# Nanobody mutations at the surface of a sugar ABC transporter permease

The target is a sugar ABC transporter permease from Cyanobacteriota.

Target sequence: MLITLEFQAPELDNEDLQVEVEKLLPQIREIEGVEQADLIEVDLLPQGSKAVGGFVLGAIKFVADNSKIIQGLMSLGDALLGDKTLKLTVKAADGSTFSGQAKSRDDLEYLLQQAEEFYQRRGQKQP

Starting nanobody, numbered sequentially along the chain: QVQLQESGGGLVQAGGSLRLSCAASGRTFNIVAMGWFRQAPGKEREFVAAVFFIRGSTYYADSVKGRFTISRDNAKNTVFLQMNSLKPEDTAVYYCAGEDINKPDDDDGTFHYWGKGTQVTVSS

This is the structural model for those sequences.
Amino acid sequence: MLITLEFQAPELDNEDLQVEVEKLLPQIREIEGVEQADLIEVDLLPQGSKAVGGFVLGAIKFVADNSKIIQGLMSLGDALLGDKTLKLTVKAADGSTFSGQAKSRDDLEYLLQQAEEFYQRRGQKQP
Amino acid sequence: QVQLQESGGGLVQAGGSLRLSCAASGRTFNIVAMGWFRQAPGKEREFVAAVFFIRGSTYYADSVKGRFTISRDNAKNTVFLQMNSLKPEDTAVYYCAGEDINKPDDDDGTFHYWGKGTQVTVSS
Repeated sequence: MLITLEFQAPELDNEDLQVEVEKLLPQIREIEGVEQADLIEVDLLPQGSKAVGGFVLGAIKFVADNSKIIQGLMSLGDALLGDKTLKLTVKAADGSTFSGQAKSRDDLEYLLQQAEEFYQRRGQKQP
Repeated sequence: QVQLQESGGGLVQAGGSLRLSCAASGRTFNIVAMGWFRQAPGKEREFVAAVFFIRGSTYYADSVKGRFTISRDNAKNTVFLQMNSLKPEDTAVYYCAGEDINKPDDDDGTFHYWGKGTQVTVSS
């Protein structure tokens, strides 16, 4: 499955937010089941998106091949959310998507539970 | 940036086989998955099969499991769809699609790159 994280932090300058997001990238790459993770280039900006240093502000995209990635994101917890708002988008192999937002730890736990249920229904691997 | 070119479509009788190919060209180093979708006249486009490049994980629609096989040439950004035991219901335009790790997803959740499609017709 493909996962996109988008962070918003109105209390931070854009550059400071991007630095924090770039610090998360290696932590996401260390999660079991993450195959590839990177920032999003600005060639095609979604409407209303901002950019820093050639990348979409606050965005990380990665590939994962099992549901352990959802538990890995939960274990990052405060490092992942902090005082930011997080938008999560999960895309299954068939192109169907789930998305939601989290502003608190409780929201994050609920959001990740819903993402895991979506994955079990849509992202199943075929031998 | 990236161009996808399908080939191998055609007319075949039921029970027959075809092999589709899709070649990716251009800035292909960020492609992390490729797959096949199909659309019959008057129907919505539907998923057929996909392969994720790093571990080679494959996914199939229920309607093609056991009959179709997706594979990748590891030395090239080329994927194949081997279609066996073809049925008239498999008649459609088949589209190759690709996903880029560095590009945003569309709001509708579709893959980022698309080929022009190749016609597959299965006669009774």

All structures and binding outcomes here are computational estimates, and none has been measured.

## 1. Y59I, T110K and F111M

Together, Y59I, T110K and F111M are predicted to destabilize the complex severely. In the parent sequence, Y59 of CDR2 rests against target A93, G123 and Q124, while T110 and F111 of CDR3 engage target K91. The mutant cannot be placed reliably. Losing aromatic surface or bringing a lysine near K91 could each contribute.

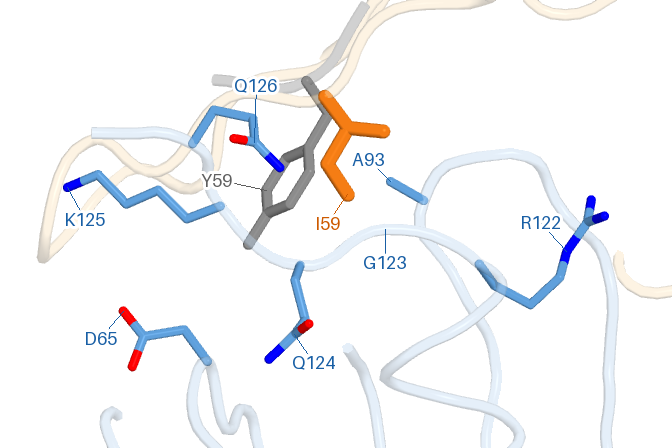
Y59I near target A93, G123 and Q124, with the old side chain gray, the new one orange and target residues blue. Only one of the repeated predictions is pictured each time, with dashes for its possible hydrogen bonds; the text counts only contacts that most of the models share.

## 2. I101E and P104W

The CDR3 mutant carrying I101E and P104W comes out far behind in the prediction. Binder I101 normally lies against target Q36, K61 and F62, and P104 against target I40. No dependable pose emerges, perhaps because a charge enters a snug site or the loop loses its rigid proline.

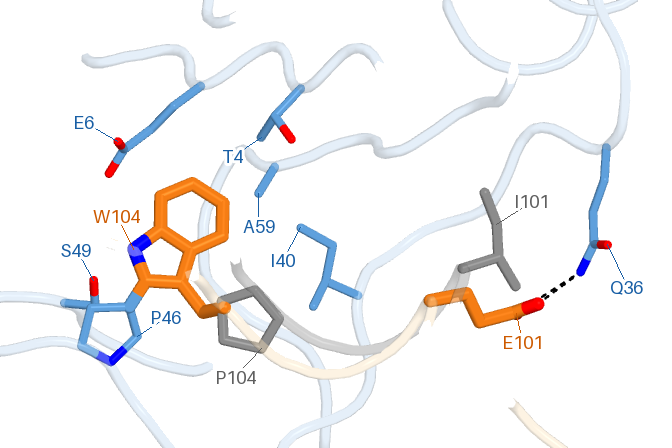
I101E and P104W near target Q36 and I40.

## 3. R55T and D108G

Combining R55T with D108G is predicted to destabilize the complex. R55 in CDR2 forms salt bridges with target E35 and D65, whereas D108 in CDR3 has no consistent partner. Lost charge pairing is a plausible cause, but the mutant's pose is uncertain and the glycine may also loosen CDR3.

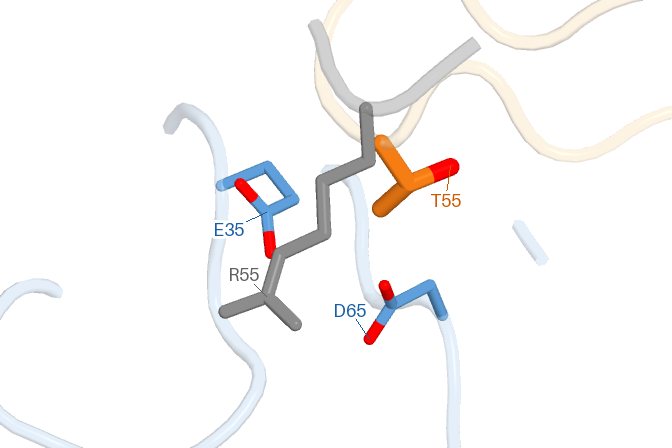
R55T overlaid on the parent pose, beside target E35 and D65.

## 4. I101L

I101L leaves predicted stability about the same. Leucine keeps the contacts with target Q36, K61 and F62 and extends to A37 and D38, suggesting that either aliphatic shape fits. The parent sequence is retained.

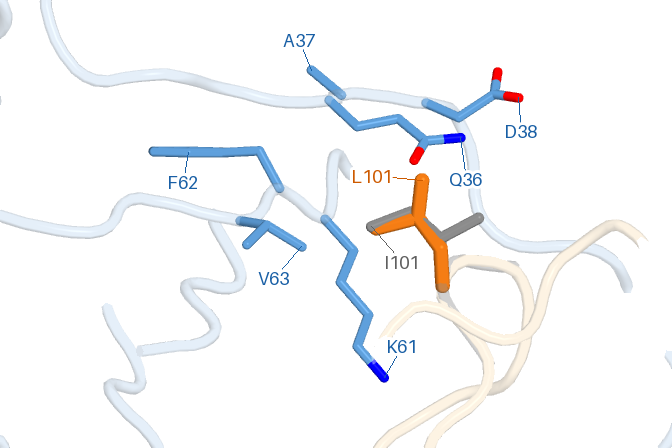
I101L among target Q36, A37, D38, K61 and F62.

## 5. I54Y

The I54Y mutant comes out level in the prediction and is not kept. This CDR2 position retains target E35 but leaves Q36. Binder R55 loses its salt bridge to E35, while binder F111 gains target G95, so the changes may offset each other.

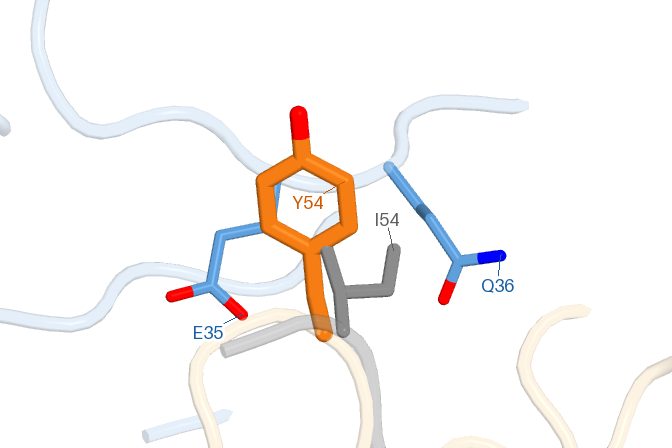
I54Y beside target E35 and Q36.

## 6. Y59R

On its own, Y59R is predicted to destabilize the complex greatly. No reliable pose remains to compare with the tyrosine's contacts at target A93, G123 and Q124. This surface probably suits a flat ring better than a flexible cation, which would also fit the isoleucine in mutant 1.

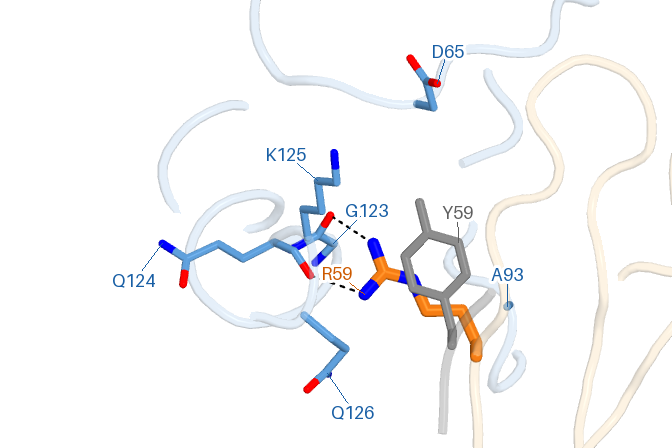
Y59R near target A93, G123 and Q124.

## 7. R55A and F111Q

With R55A and F111Q, the design falls far behind in the prediction, and its placement is uncertain. Alanine cannot pair with target E35 and D65, and glutamine removes the ring lying against target K91. Both positions have appeared in earlier unfavorable mutants, but neither is isolated.

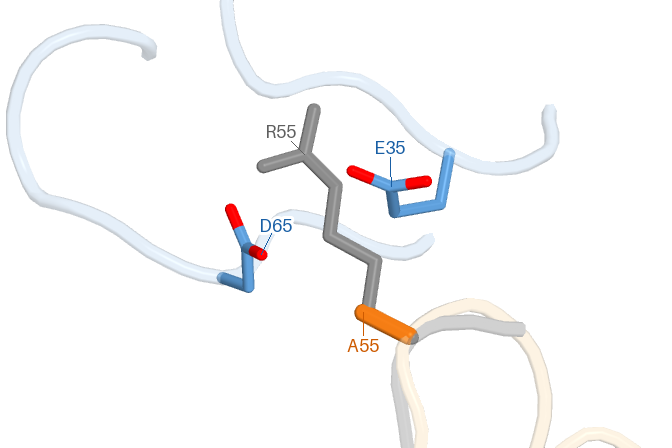
R55A superimposed on the parent pose, with target E35 and D65.

## 8. R27K, I54L and H112Q

Predicted stability is essentially unchanged by R27K, I54L and H112Q, so the parent sequence stays. In CDR1, K27 does not sustain the arginine's salt bridge to target E41. L54 keeps target E35 but not Q36, and Q112 in CDR3 merely grazes target K61. Binder D105 also stops resting against target K91. These lost contacts appear dispensable.

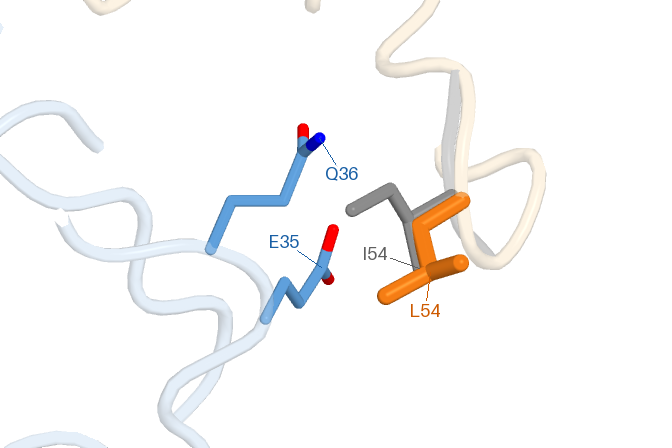
I54L next to target E35 and Q36.

## 9. A33L

A33L is predicted to stabilize the complex and enters the parent sequence. The CDR1 alanine has no lasting target contact, while leucine just reaches target L2 and A93. Binder F52 also gains target M1, and F111 gains target G95. The larger nonpolar side chain may fill a gap and settle its neighbors.

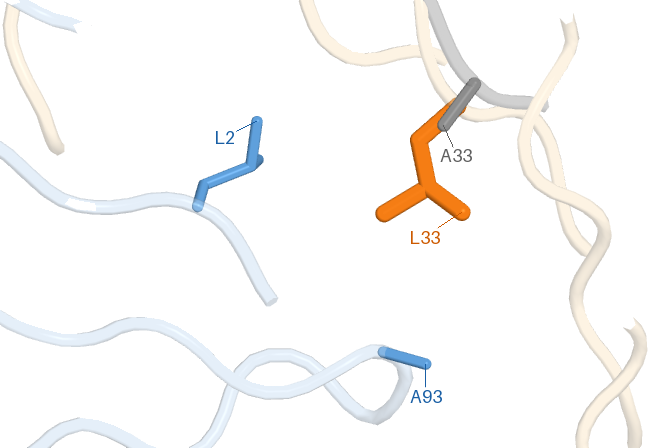
A33L near target L2 and A93.

## 10. R27Y and L33E

Introducing R27Y and L33E puts the mutant far behind in the prediction, with no trustworthy pose. Tyrosine cannot make the salt bridges that R27 now forms with target E41 and D43. Glutamate would sit beside nonpolar target L2 and A93, which is probably costly, although the mutations are not tested separately.

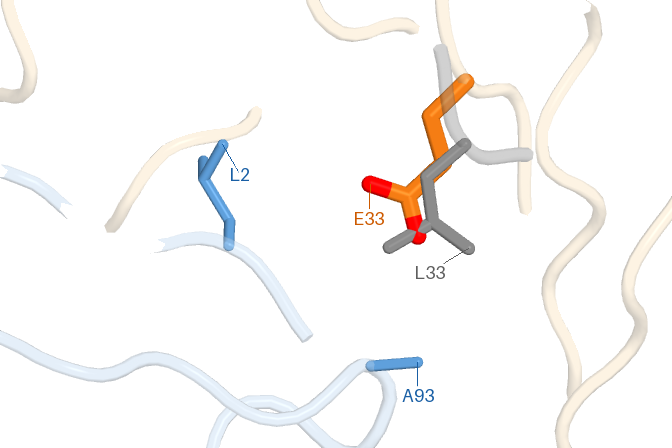
L33E near target L2 and A93.

## 11. I54T, S57R and K103G

The mutant combining I54T, S57R and K103G comes out ahead in the prediction and becomes the parent sequence. In CDR2, T54 hydrogen bonds to target E35 and contacts V63 in place of Q36. R57 trades serine's hydrogen bond to target D65 for a salt bridge with E35. In CDR3, G103 gives up the salt bridge to target D43 but keeps the backbone hydrogen bond to K61.

Binder P104 shifts from target I40 to L44, and binder R55 loses its salt bridge to target D65. Better polar pairing around E35 may outweigh the losses, but no single mutation can be credited.

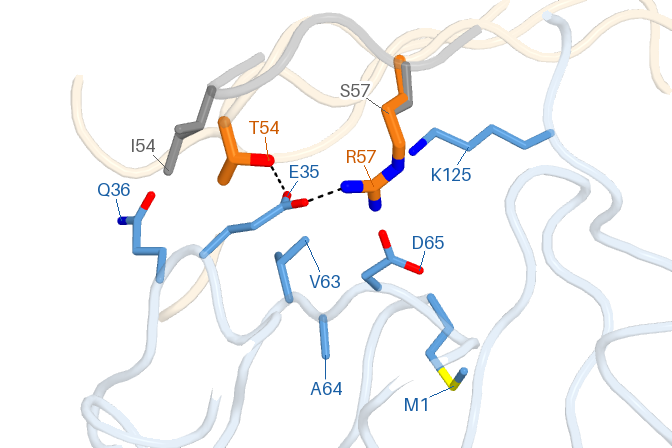
I54T and S57R near target E35, V63, D65 and K125.

## 12. F52Y

F52Y makes no appreciable difference to predicted stability and is not adopted. The CDR2 ring still meets target M1, V63 and A93, and the hydroxyl allows a hydrogen bond to the M1 backbone. That bond may only repay the cost of taking the hydroxyl out of water.

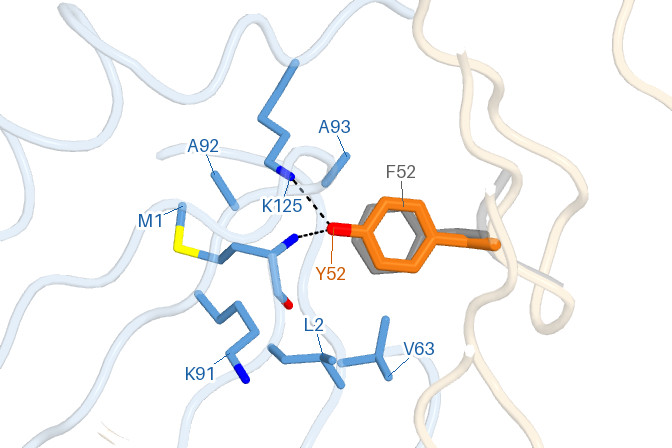
F52Y among target M1, V63 and A93.

## 13. F53L and D105W

F53L together with D105W is predicted to stabilize the complex, and both are carried forward. Position 53 in CDR2 makes no regular target contact before or after. In CDR3, D105 hydrogen bonds to target T4 and forms salt bridges with K61 and K91, whereas W105 lies across T4, E6 and I40 and hydrogen bonds to E6.

The loop's hydrogen bonds also rearrange: binder N102 exchanges target D38 and L39 for a further bond to E41, and the D107 backbone reaches target T97. The broad indole is the likelier source of the gain, though an indirect effect of L53 remains possible.

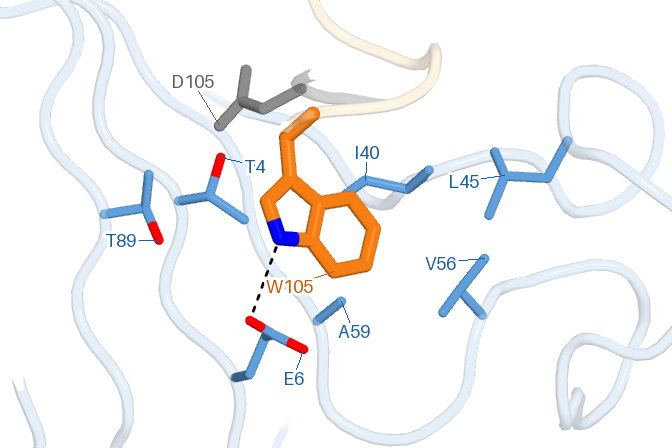
D105W beside target T4, E6 and I40.

## 14. F52M

The F52M mutant comes out behind in the prediction. Methionine keeps target M1 and V63 but loses A93, although binder framework residue F37 gains target D94. Since tyrosine is tolerated, spanning this nonpolar patch seems to call for a ring.

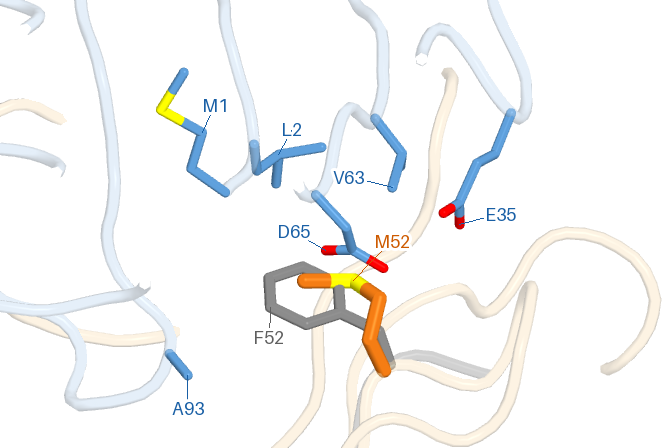
F52M near target M1, V63 and A93.

## 15. V32L

V32L is predicted to destabilize the complex sharply. This CDR1 position contacts target V63 with either side chain, but binder Y59 loses target G123 and binder N102 loses a hydrogen bond to target E41. The local contacts do not explain so large an effect; the longer leucine may displace the binder.

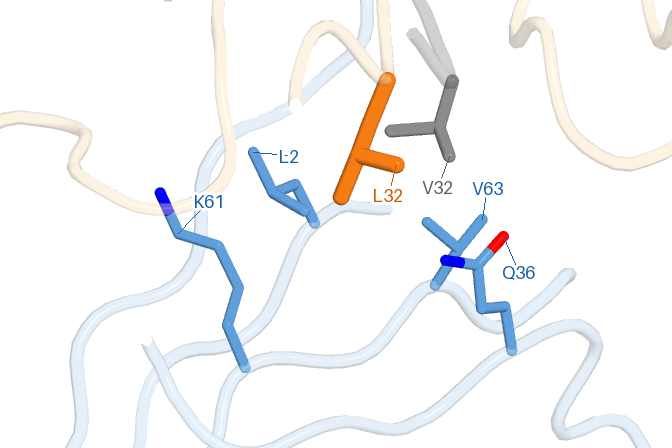
V32L beside target V63.

## 16. N102L, D106K and G109S

Changing CDR3 by N102L, D106K and G109S leaves the design far behind in the prediction, without a credible pose. Leucine lacks the amide with which N102 bonds to target E41, and K106 reverses a charge paired with target K91. Serine may crowd a position that skims target G95, S96 and T97. Any of these could be responsible.

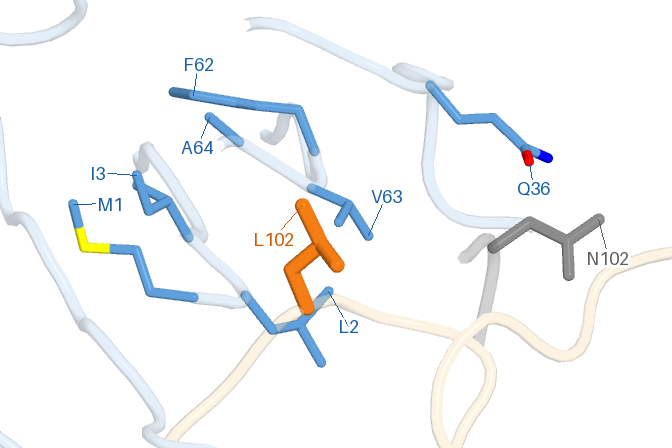
N102L laid onto the parent pose, with target M1, L2, Q36, F62 and V63.

## 17. I101Y and D106W

The pair I101Y and D106W is predicted to destabilize the complex. Y101 gains target V63 and a hydrogen bond to D38 but leaves A37 and F62. W106 exchanges the salt bridge to target K91 for contact with T4, L45 and T89. Binder R27 and R57 lose their salt bridges, and binder D100 loses its backbone bond to target K61. The added bulk may disturb the surrounding polar network.

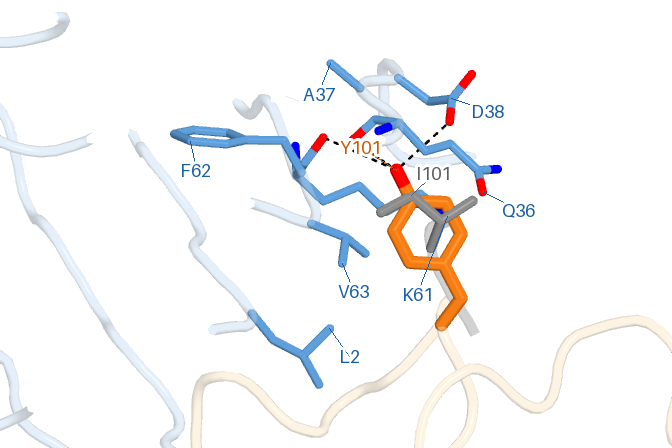
I101Y among target Q36, D38, K61 and V63.

## The final design and the target's preferences

The best design is mutant 13, which carries A33L, F53L, I54T, S57R, K103G and D105W. It comes out far ahead of the starting nanobody in the prediction, with a confidently modelled interface.

Final sequence: QVQLQESGGGLVQAGGSLRLSCAASGRTFNIVLMGWFRQAPGKEREFVAAVFLTRGRTYYADSVKGRFTISRDNAKNTVFLQMNSLKPEDTAVYYCAGEDINGPWDDDGTFHYWGKGTQVTVSS

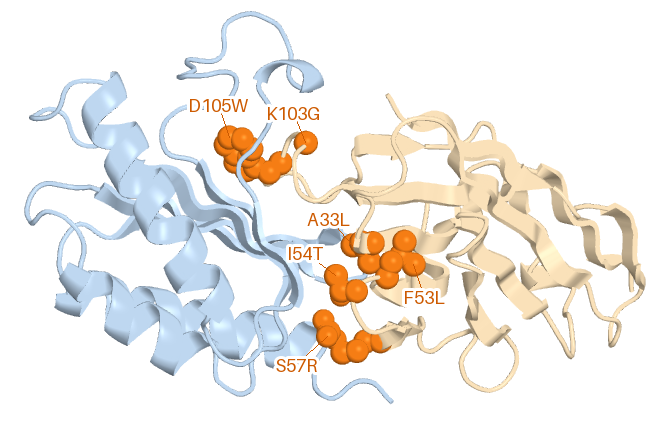
The final complex, with the target pale blue, the binder pale orange and side chains differing from the start as orange spheres.

The predictions favor nonpolar coverage of target M1, V63 and A93, using a small valine at binder position 32, leucine at 33, an aromatic ring at 52 and tyrosine at 59. Target E35 is well served by threonine at binder position 54 and arginines at 55 and 57, although 54 tolerates larger residues.

In CDR3, they favor isoleucine or leucine at 101 and, with less certainty about individual contributions, asparagine at 102 facing target E41, glycine at 103 and tryptophan at 105 over target T4, E6 and I40. Binder E99 and D106 supply negative charge to the patch formed by target K61 and K91, reinforced by backbone hydrogen bonds.

The clearest changes to avoid are leucine at 32, methionine at 52 and arginine at 59. Combined mutants also caution against acidic residues at 33 or 101, bulky rings at 101 and 106, and removing R55 or F111.